# Nanobody substitutions against an Aureitalea marina cystatin domain-containing protein

Target, a cystatin domain-containing protein from Aureitalea marina: MHCKNPKQDQNSSQQEETEQPRDIVGGWKSVEVNEQIESLAEYALTEKEFDQPIKSISSAKQQVVSGMNYGFDLELMNGDVYQVVIYVDLQGNKQVTKWEKLLGLEGK

Starting nanobody (VHH), numbered sequentially like the target: DVQLVESGGGLVQPGGSLRLSCAASESIIGKFQMAWYRQGPGEQRELVAVINTRGFADYADSVKGRFTISRDNAKNMVYLLMSNLRPEDTAVYYCNRRWSRPWGQGTQVTVSS

The predicted pose of the binder on its target:
Amino acid sequence: MHCKNPKQDQNSSQQEETEQPRDIVGGWKSVEVNEQIESLAEYALTEKEFDQPIKSISSAKQQVVSGMNYGFDLELMNGDVYQVVIYVDLQGNKQVTKWEKLLGLEGK
Amino acid sequence: DVQLVESGGGLVQPGGSLRLSCAASESIIGKFQMAWYRQGPGEQRELVAVINTRGFADYADSVKGRFTISRDNAKNMVYLLMSNLRPEDTAVYYCNRRWSRPWGQGTQVTVSS
């Protein structure tokens, strides 16, 4: 779990960093949902073999690393919501690196 | 600058059927999730049906079981087959990508006896 994560809120050296929570890598920047984000969302659903169409995409953001991380929340037509992160490396290869369902209820 | 052109609307009696078509000016239908929306008199535009890039579809509750969305990527077309039409289905119907801003002119469906 040791990625770099220097989002320092004060700049003293690497600050232990901090920022708010940590564990992190460079800063995330909010972006509008655009064709690239739509395409990445479809890629993630395809990789996870989910059939439901997307109801909405929200909280889109990106983060420069060696390549780019893209994050967003996907609400599916069945109401489930997933937090998703996709890493795109410098050669354009994609990997879904976070796929986390946000509904805590599981039937009982 | 991609144009989407809807067609196939008309006047139909309750219980009747219509098939709407959506043609894209460029080959985009297979690349994106596509949707049909409708706007009745004095109402806001609402989502009616959606189909993702792998062909799976879902529908607003008010039309489930009566409407079917489909697409033909080779012809760059999306369709909406409407069956068992009711007066409340009267609206202008629009095809679009879910997050695209330009709307076409739409196609009018009027269900009236």

All structures and binding effects described here are computed, not measured in a laboratory.

## CDR1 and CDR2 along the target helix and loop

For p.Arg54Tyr + p.Phe56Pro + p.Arg97Ile, the predicted consequence is a large loss in complex formation. In the starting binder, CDR2 residue Arg54 rests on target Thr46 and hydrogen-bonds to the target's Phe50 backbone, while Phe56 lies against target Asp51. CDR3 residue Arg97 forms salt bridges with Glu35 and Glu38 on the target helix, which isoleucine cannot do. The variant has no reliable pose, and the starting design remains the running best.

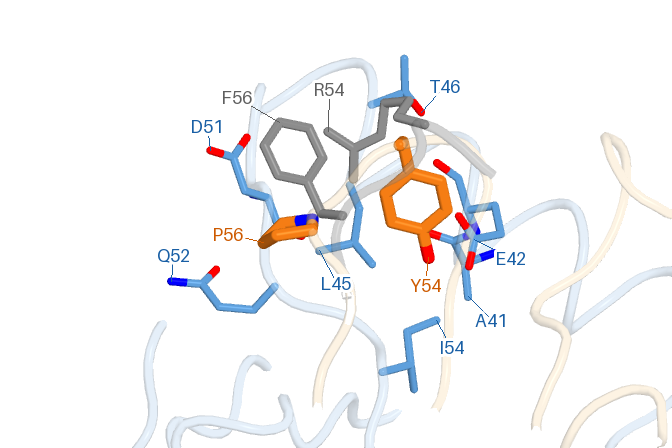
p.Arg54Tyr + p.Phe56Pro overlaid on the earlier pose near target Thr46 and Asp51, with old side chains gray, new ones orange and target residues blue. Here and below, any dashes link polar atoms that lie close in one sampled model; a bond that most other predictions lack is treated as absent in the text.

Under p.Phe32Leu + p.Val50Tyr + p.Arg54Asn, the interface is expected to become much weaker. The substitutions shrink the binder's CDR1 contact with target Glu35, enlarge the CDR2 side chain against target Pro53 and Met77, and shorten the one reaching the target's Phe50 backbone. No dependable placement emerges, and their effects cannot be separated.

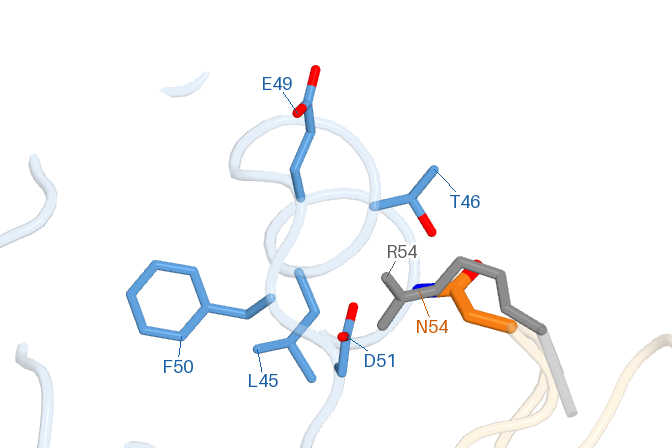
p.Arg54Asn overlaid on the earlier pose near target Thr46, Phe50 and Asp51.

p.Gln33Met leaves the predicted hold on the target far looser. The binder's Gln33, in CDR1, sits against target Pro53 and Ile54 and hydrogen-bonds to the latter's backbone. Methionine is similar in size but lacks the amide, and its pose is uncertain, suggesting that this polar contact helps locate the binder.

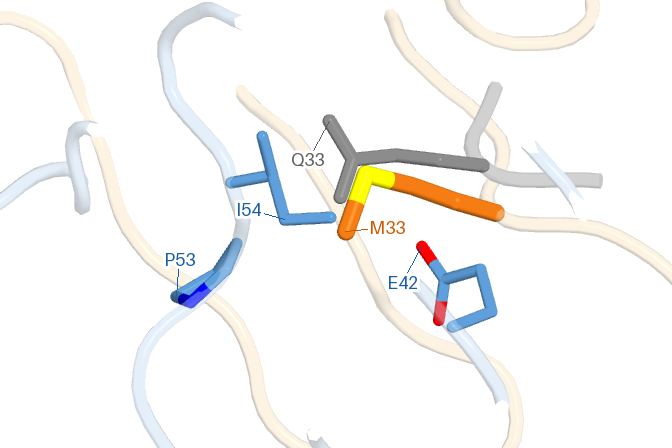
p.Gln33Met beside target Glu42, Pro53 and Ile54.

## CDR3 around target Glu38

p.Arg98Tyr is a predicted gain for binding and becomes the running best. In CDR3, the arginine's hydrogen bonds to the backbone of target Ile54 and Lys55 give way to a ring lying against target Glu38 and Ile57. The binder's Phe32 also reaches Glu38, while its Trp99 leaves it. An uncharged side chain plausibly suits this partly nonpolar patch between helix and strand.

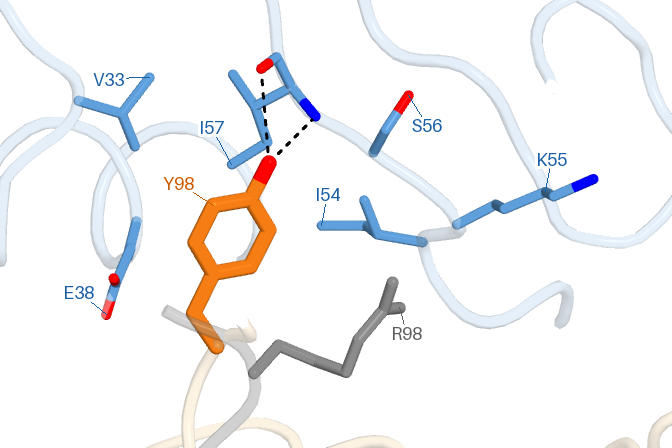
p.Arg98Tyr among target Glu38, Ile54, Lys55 and Ile57.

Relative to the running best, p.Asn52Leu + p.Tyr98Leu + p.Trp99Ser makes the modeled interaction stronger, and all three substitutions are carried forward. The binder's Leu52 trades a hydrogen bond to the target's Asp51 backbone for packing on target Glu42, Asp51 and Pro53. Leu98 keeps the tyrosine's contacts and adds target Ile54. Where Trp99 only grazed the target strand, Ser99 meets target Val33 and hydrogen-bonds to Glu38 through both backbone and hydroxyl. The credit cannot be apportioned.

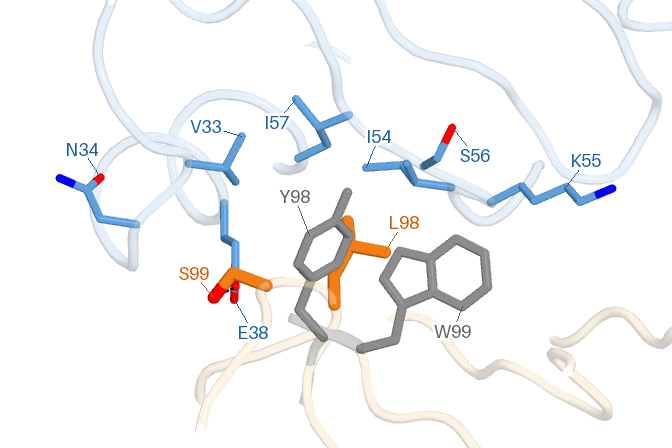
p.Tyr98Leu + p.Trp99Ser near target Val33, Glu38, Ile54 and Ile57.

Modeling suggests that, upon p.Ser100Arg, the binder loses considerable affinity. This CDR3 serine makes no consistent contact, whereas arginine touches target Asn34 and forms a salt bridge with Glu38. However, the binder's Ser99 loses its hydrogen bonds to that glutamate, and Arg97 stops packing on target Glu35. The new charge pair apparently displaces more useful interactions.

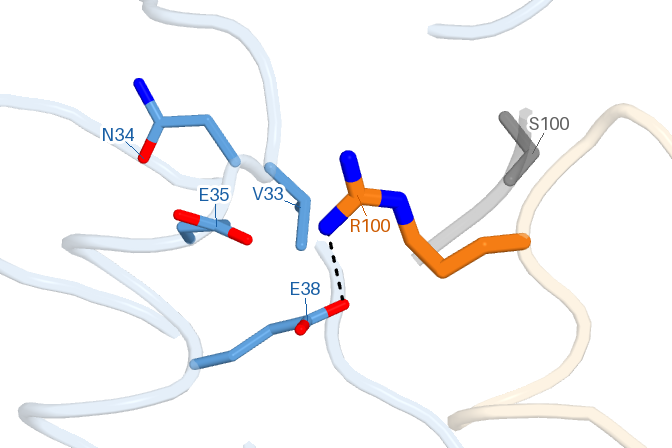
p.Ser100Arg near target Asn34, Glu35 and Glu38.

For p.Phe32Arg + p.Leu98Trp, the computed consequence is a loss in complex formation. The binder's Arg32 replaces ring packing on target Glu35 and Glu38 with salt bridges, and Trp98 touches the same residues as leucine. The pose moves, however, separating binder Val50 from target Met77 and breaking binder Arg54's hydrogen bonds to target Thr46 and Phe50. Gains on the acidic helix seem to come at CDR2's expense.

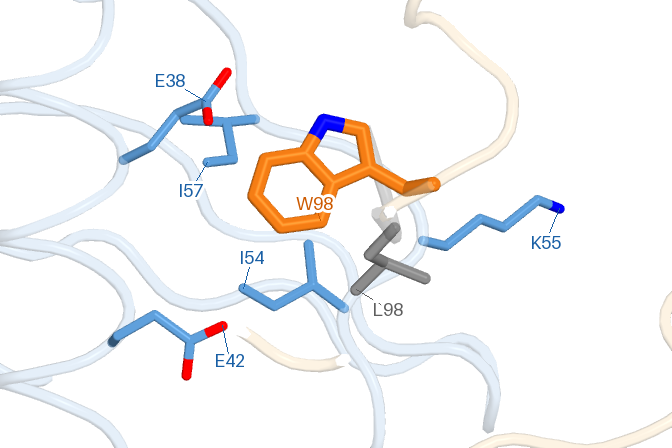
p.Leu98Trp near target Glu38, Ile54 and Ile57, with the old binder overlaid on the new pose.

Under p.Arg97Tyr + p.Ser99Arg, the interface is predicted to become much weaker. The binder's Tyr97 gives up the salt bridges to target Glu35 and Glu38 and only brushes Glu42. Arg99 keeps a backbone hydrogen bond to Glu38 but reaches toward the backbone of target Ile54 and Lys55. The binder shifts, and its Thr53 no longer bonds to target Glu42. Moving the positive charge along CDR3 does not appear to preserve its role.

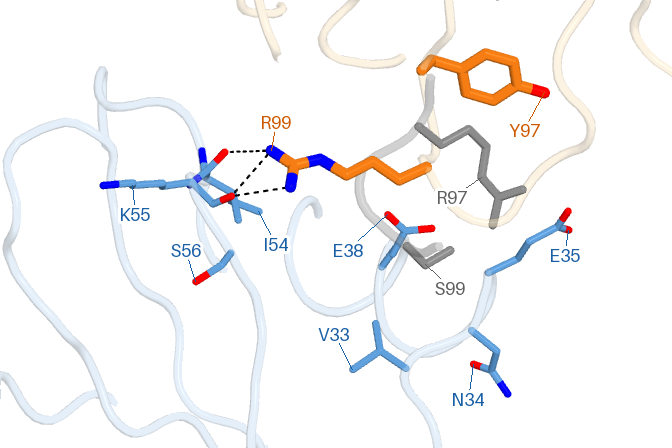
p.Arg97Tyr + p.Ser99Arg near target Glu35, Glu38, Ile54 and Lys55.

## The helix-facing and loop-facing flanks

p.Phe56Ile + p.Arg97Tyr leaves the expected hold far looser than that of the running best. The binder gives up both its ring against target Asp51 and its charge pairing with target Glu35 and Glu38, and no credible pose is found. Tyr97 again accompanies a large loss, though again with another substitution.

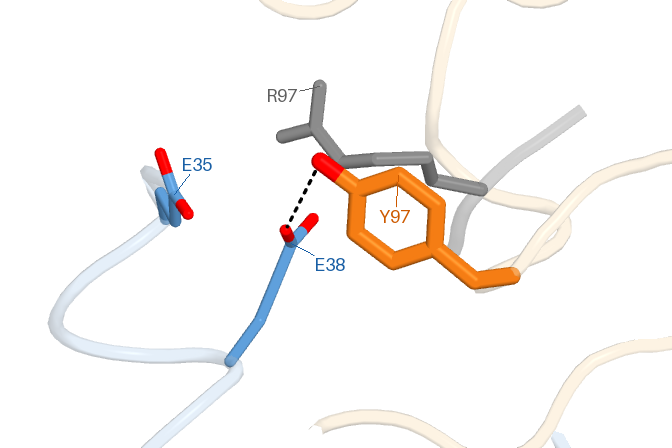
p.Arg97Tyr beside target Glu35 and Glu38.

p.Arg54Lys + p.Phe56Trp + p.Ser99Gly is a large predicted loss for binding. In the running best, binder Arg54 hydrogen-bonds to target Thr46 and the Phe50 backbone and pairs with Asp51. Lysine retains the charge but lacks the branched group suited to such bridging. Tryptophan enlarges the ring beside Asp51, and glycine removes the hydroxyl bonded to target Glu38. The resulting pose is too uncertain to interpret.

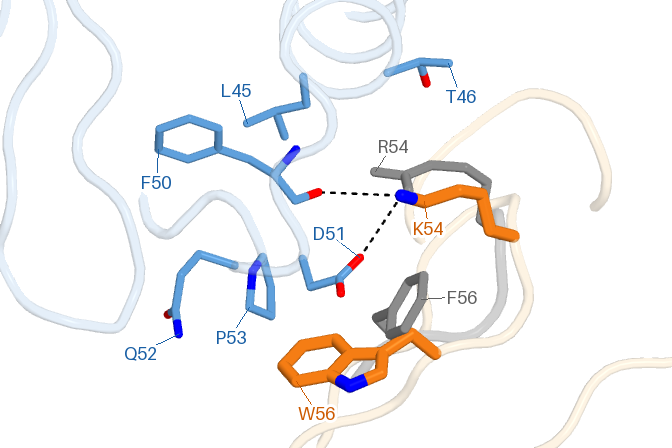
p.Arg54Lys + p.Phe56Trp near target Thr46, Phe50 and Asp51.

Relative to the running best, p.Leu98Phe makes the computed interaction much weaker. The ring meets target Glu38, Ile54 and Ile57, just as leucine does. Elsewhere some packing is gained, but binder Thr53 loses target Glu42 and binder Val50 loses target Met77. Extra bulk may disturb the seating of CDR2, although the earlier gain with tyrosine, made alongside Trp99, suggests that tolerance for a ring depends on context.

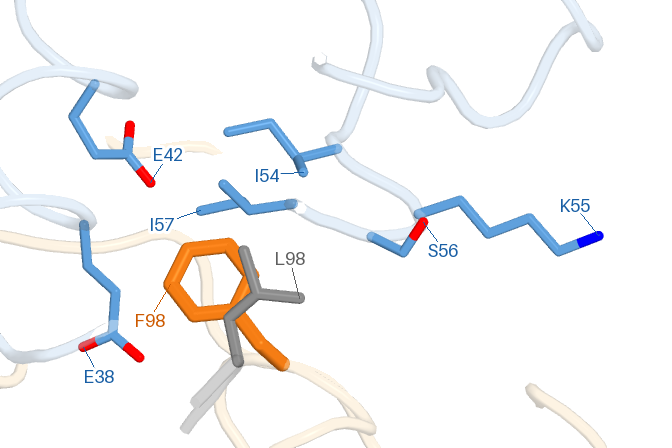
p.Leu98Phe among target Glu38, Ile54 and Ile57.

Modeling suggests that, upon p.Arg54Tyr + p.Ser99Pro, affinity falls sharply. Tyrosine cannot reproduce the binder's salt bridge to target Asp51, and proline has neither the backbone NH nor the hydroxyl that serine offers target Glu38. The binder finds no well-defined position, and either substitution could be responsible.

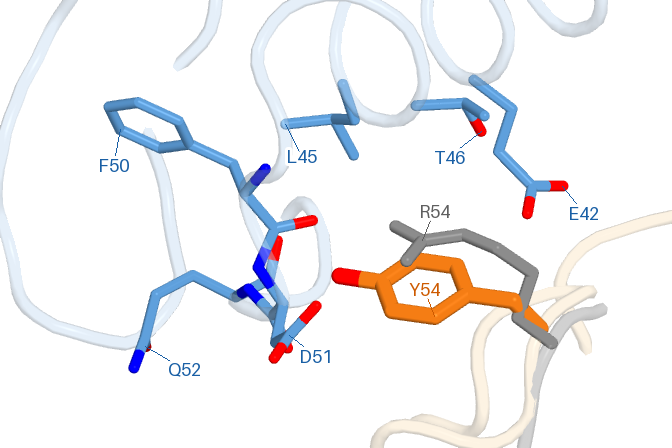
p.Arg54Tyr overlaid on the earlier pose near target Thr46, Phe50 and Asp51.

For p.Phe32Ile + p.Arg97Phe, the modeled consequence is a large loss in complex formation. Both original binder residues contact target Glu35 and Glu38, the phenylalanine by packing and the arginine also by charge. Their replacements offer these carboxylates only nonpolar surface, which may explain why no reliable pose results.

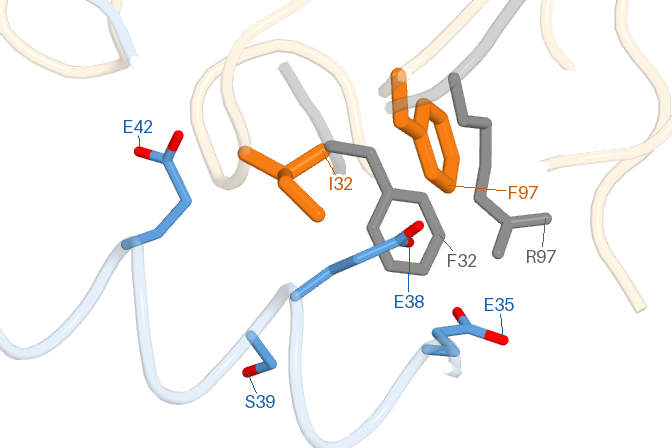
p.Phe32Ile + p.Arg97Phe near target Glu35, Glu38 and Glu42.

Under p.Ser99Ile, the interface is expected to become much weaker. Isoleucine still touches target Val33 and Glu38, but the hydrogen bonds to Glu38 disappear, as does packing on it by binder Arg97 and Leu98. This isolated substitution suggests that a small hydrogen-bond donor helps seat the surrounding CDR3 residues.

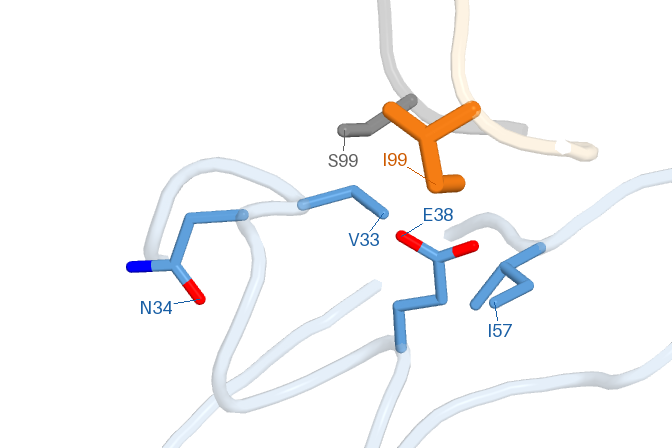
p.Ser99Ile beside target Val33, Asn34 and Glu38.

## CDR2 and the target loop around Pro53

p.Val50Phe leaves the predicted hold about as it was and is not carried forward. The binder's new ring keeps target Pro53 but not Met77. Its CDR1 gains packing on target Ser39 and Glu42, while its Thr53 and Arg54 lose hydrogen bonds to target Glu42 and Thr46, respectively. These changes may roughly cancel.

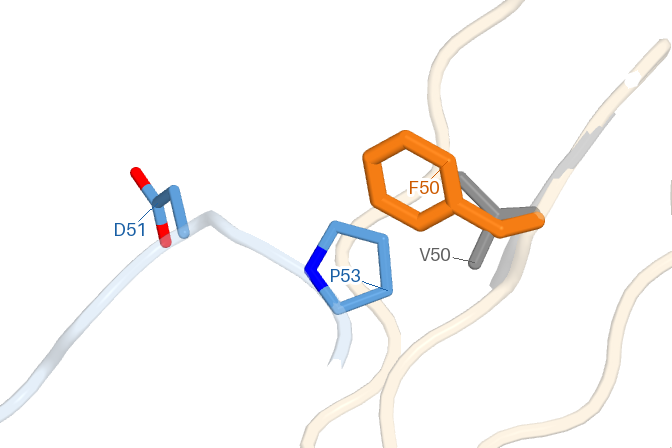
p.Val50Phe near target Asp51 and Pro53, with the old binder overlaid on the new pose.

p.Leu52Asn + p.Tyr59Asn is a predicted gain for binding and becomes the running best. The restored binder Asn52 gives up packing on target Glu42 and Asp51, keeps Pro53 and recovers its hydrogen bond to the Asp51 backbone. Binder Gln33 loses a backbone bond to Glu42, and binder position 59 only skims target Met77 with either side chain. The recovered bond is a plausible source of the gain, but neither substitution is tested alone.

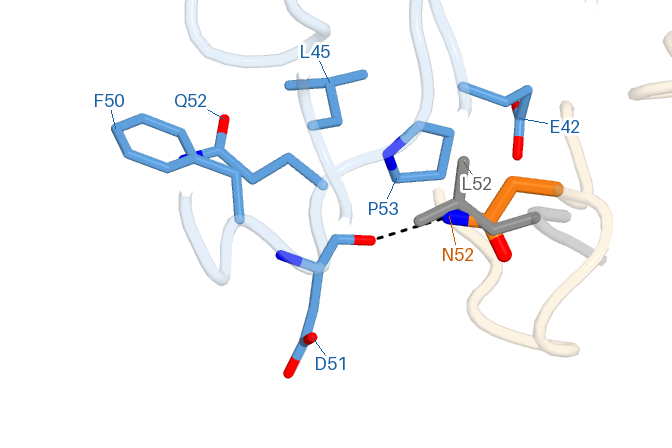
p.Leu52Asn near target Glu42, Asp51 and Pro53.

Relative to the running best, p.Arg54Ala + p.Phe56Leu + p.Arg97Glu makes the modeled interaction much weaker. The binder's Ala54 retains none of the arginine's contacts, and Glu97 puts negative charge beside target Glu35 and Glu38. Binder Asn52 also loses its hydrogen bond. Leu56 extends its packing from target Asp51 to Gln52 and Pro53, and binder Arg101 pairs with Glu35, but these apparently do not compensate.

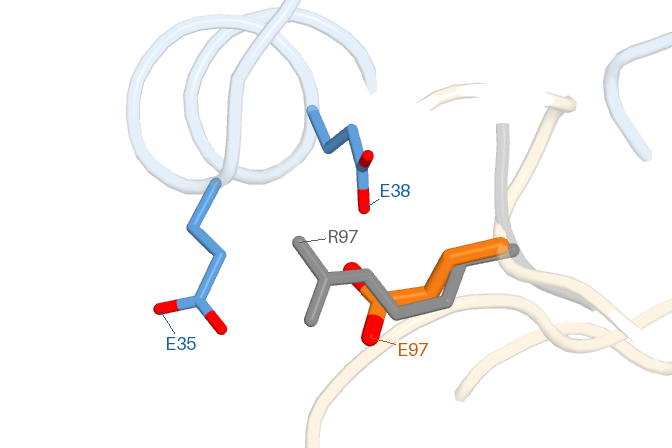
p.Arg97Glu beside target Glu35 and Glu38.

## The assembled interface

The best design overall differs from the start by p.Tyr59Asn + p.Arg98Leu + p.Trp99Ser. It has a confidently modeled interface and is predicted to bind far better.

Final sequence: DVQLVESGGGLVQPGGSLRLSCAASESIIGKFQMAWYRQGPGEQRELVAVINTRGFADNADSVKGRFTISRDNAKNMVYLLMSNLRPEDTAVYYCNRLSSRPWGQGTQVTVSS

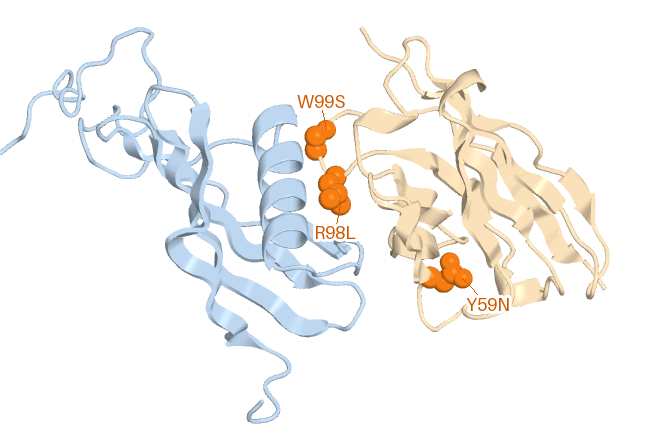
The whole final complex, with the target pale blue, the binder pale orange and side chains that differ from the start as orange spheres.

The predictions favor a binder that engages the target's acidic helix and the following loop together. At the helix, they favor positive charge at binder position 97 for target Glu35 and Glu38, with the binder's Phe32 ring alongside. Position 98 suits a moderately sized aliphatic side chain against target Ile54 and Ile57, and position 99 a small donor such as serine for Glu38. Serine also suits position 100, where the binder backbone bonds to that of target Val33.

Toward the loop, the predictions favor amides at binder positions 33 and 52 for the backbone of target Ile54 and Asp51. Binder Thr53 bonds to target Glu42, Arg54 bridges target Thr46, Phe50 and Asp51, and Phe56 covers Asp51. Position 50 accepts valine or phenylalanine against target Pro53. Support for Phe32, Arg54, Phe56 and Arg97 comes only from combined substitutions.

The predictions argue against nonpolar replacements for Gln33 or Ser99, large rings at position 98 alongside Ser99, and removing or reversing either the Arg54 or the Arg97 charge. Additional salt bridges to the helix are disfavored when they cost the hydrogen bonds already in place.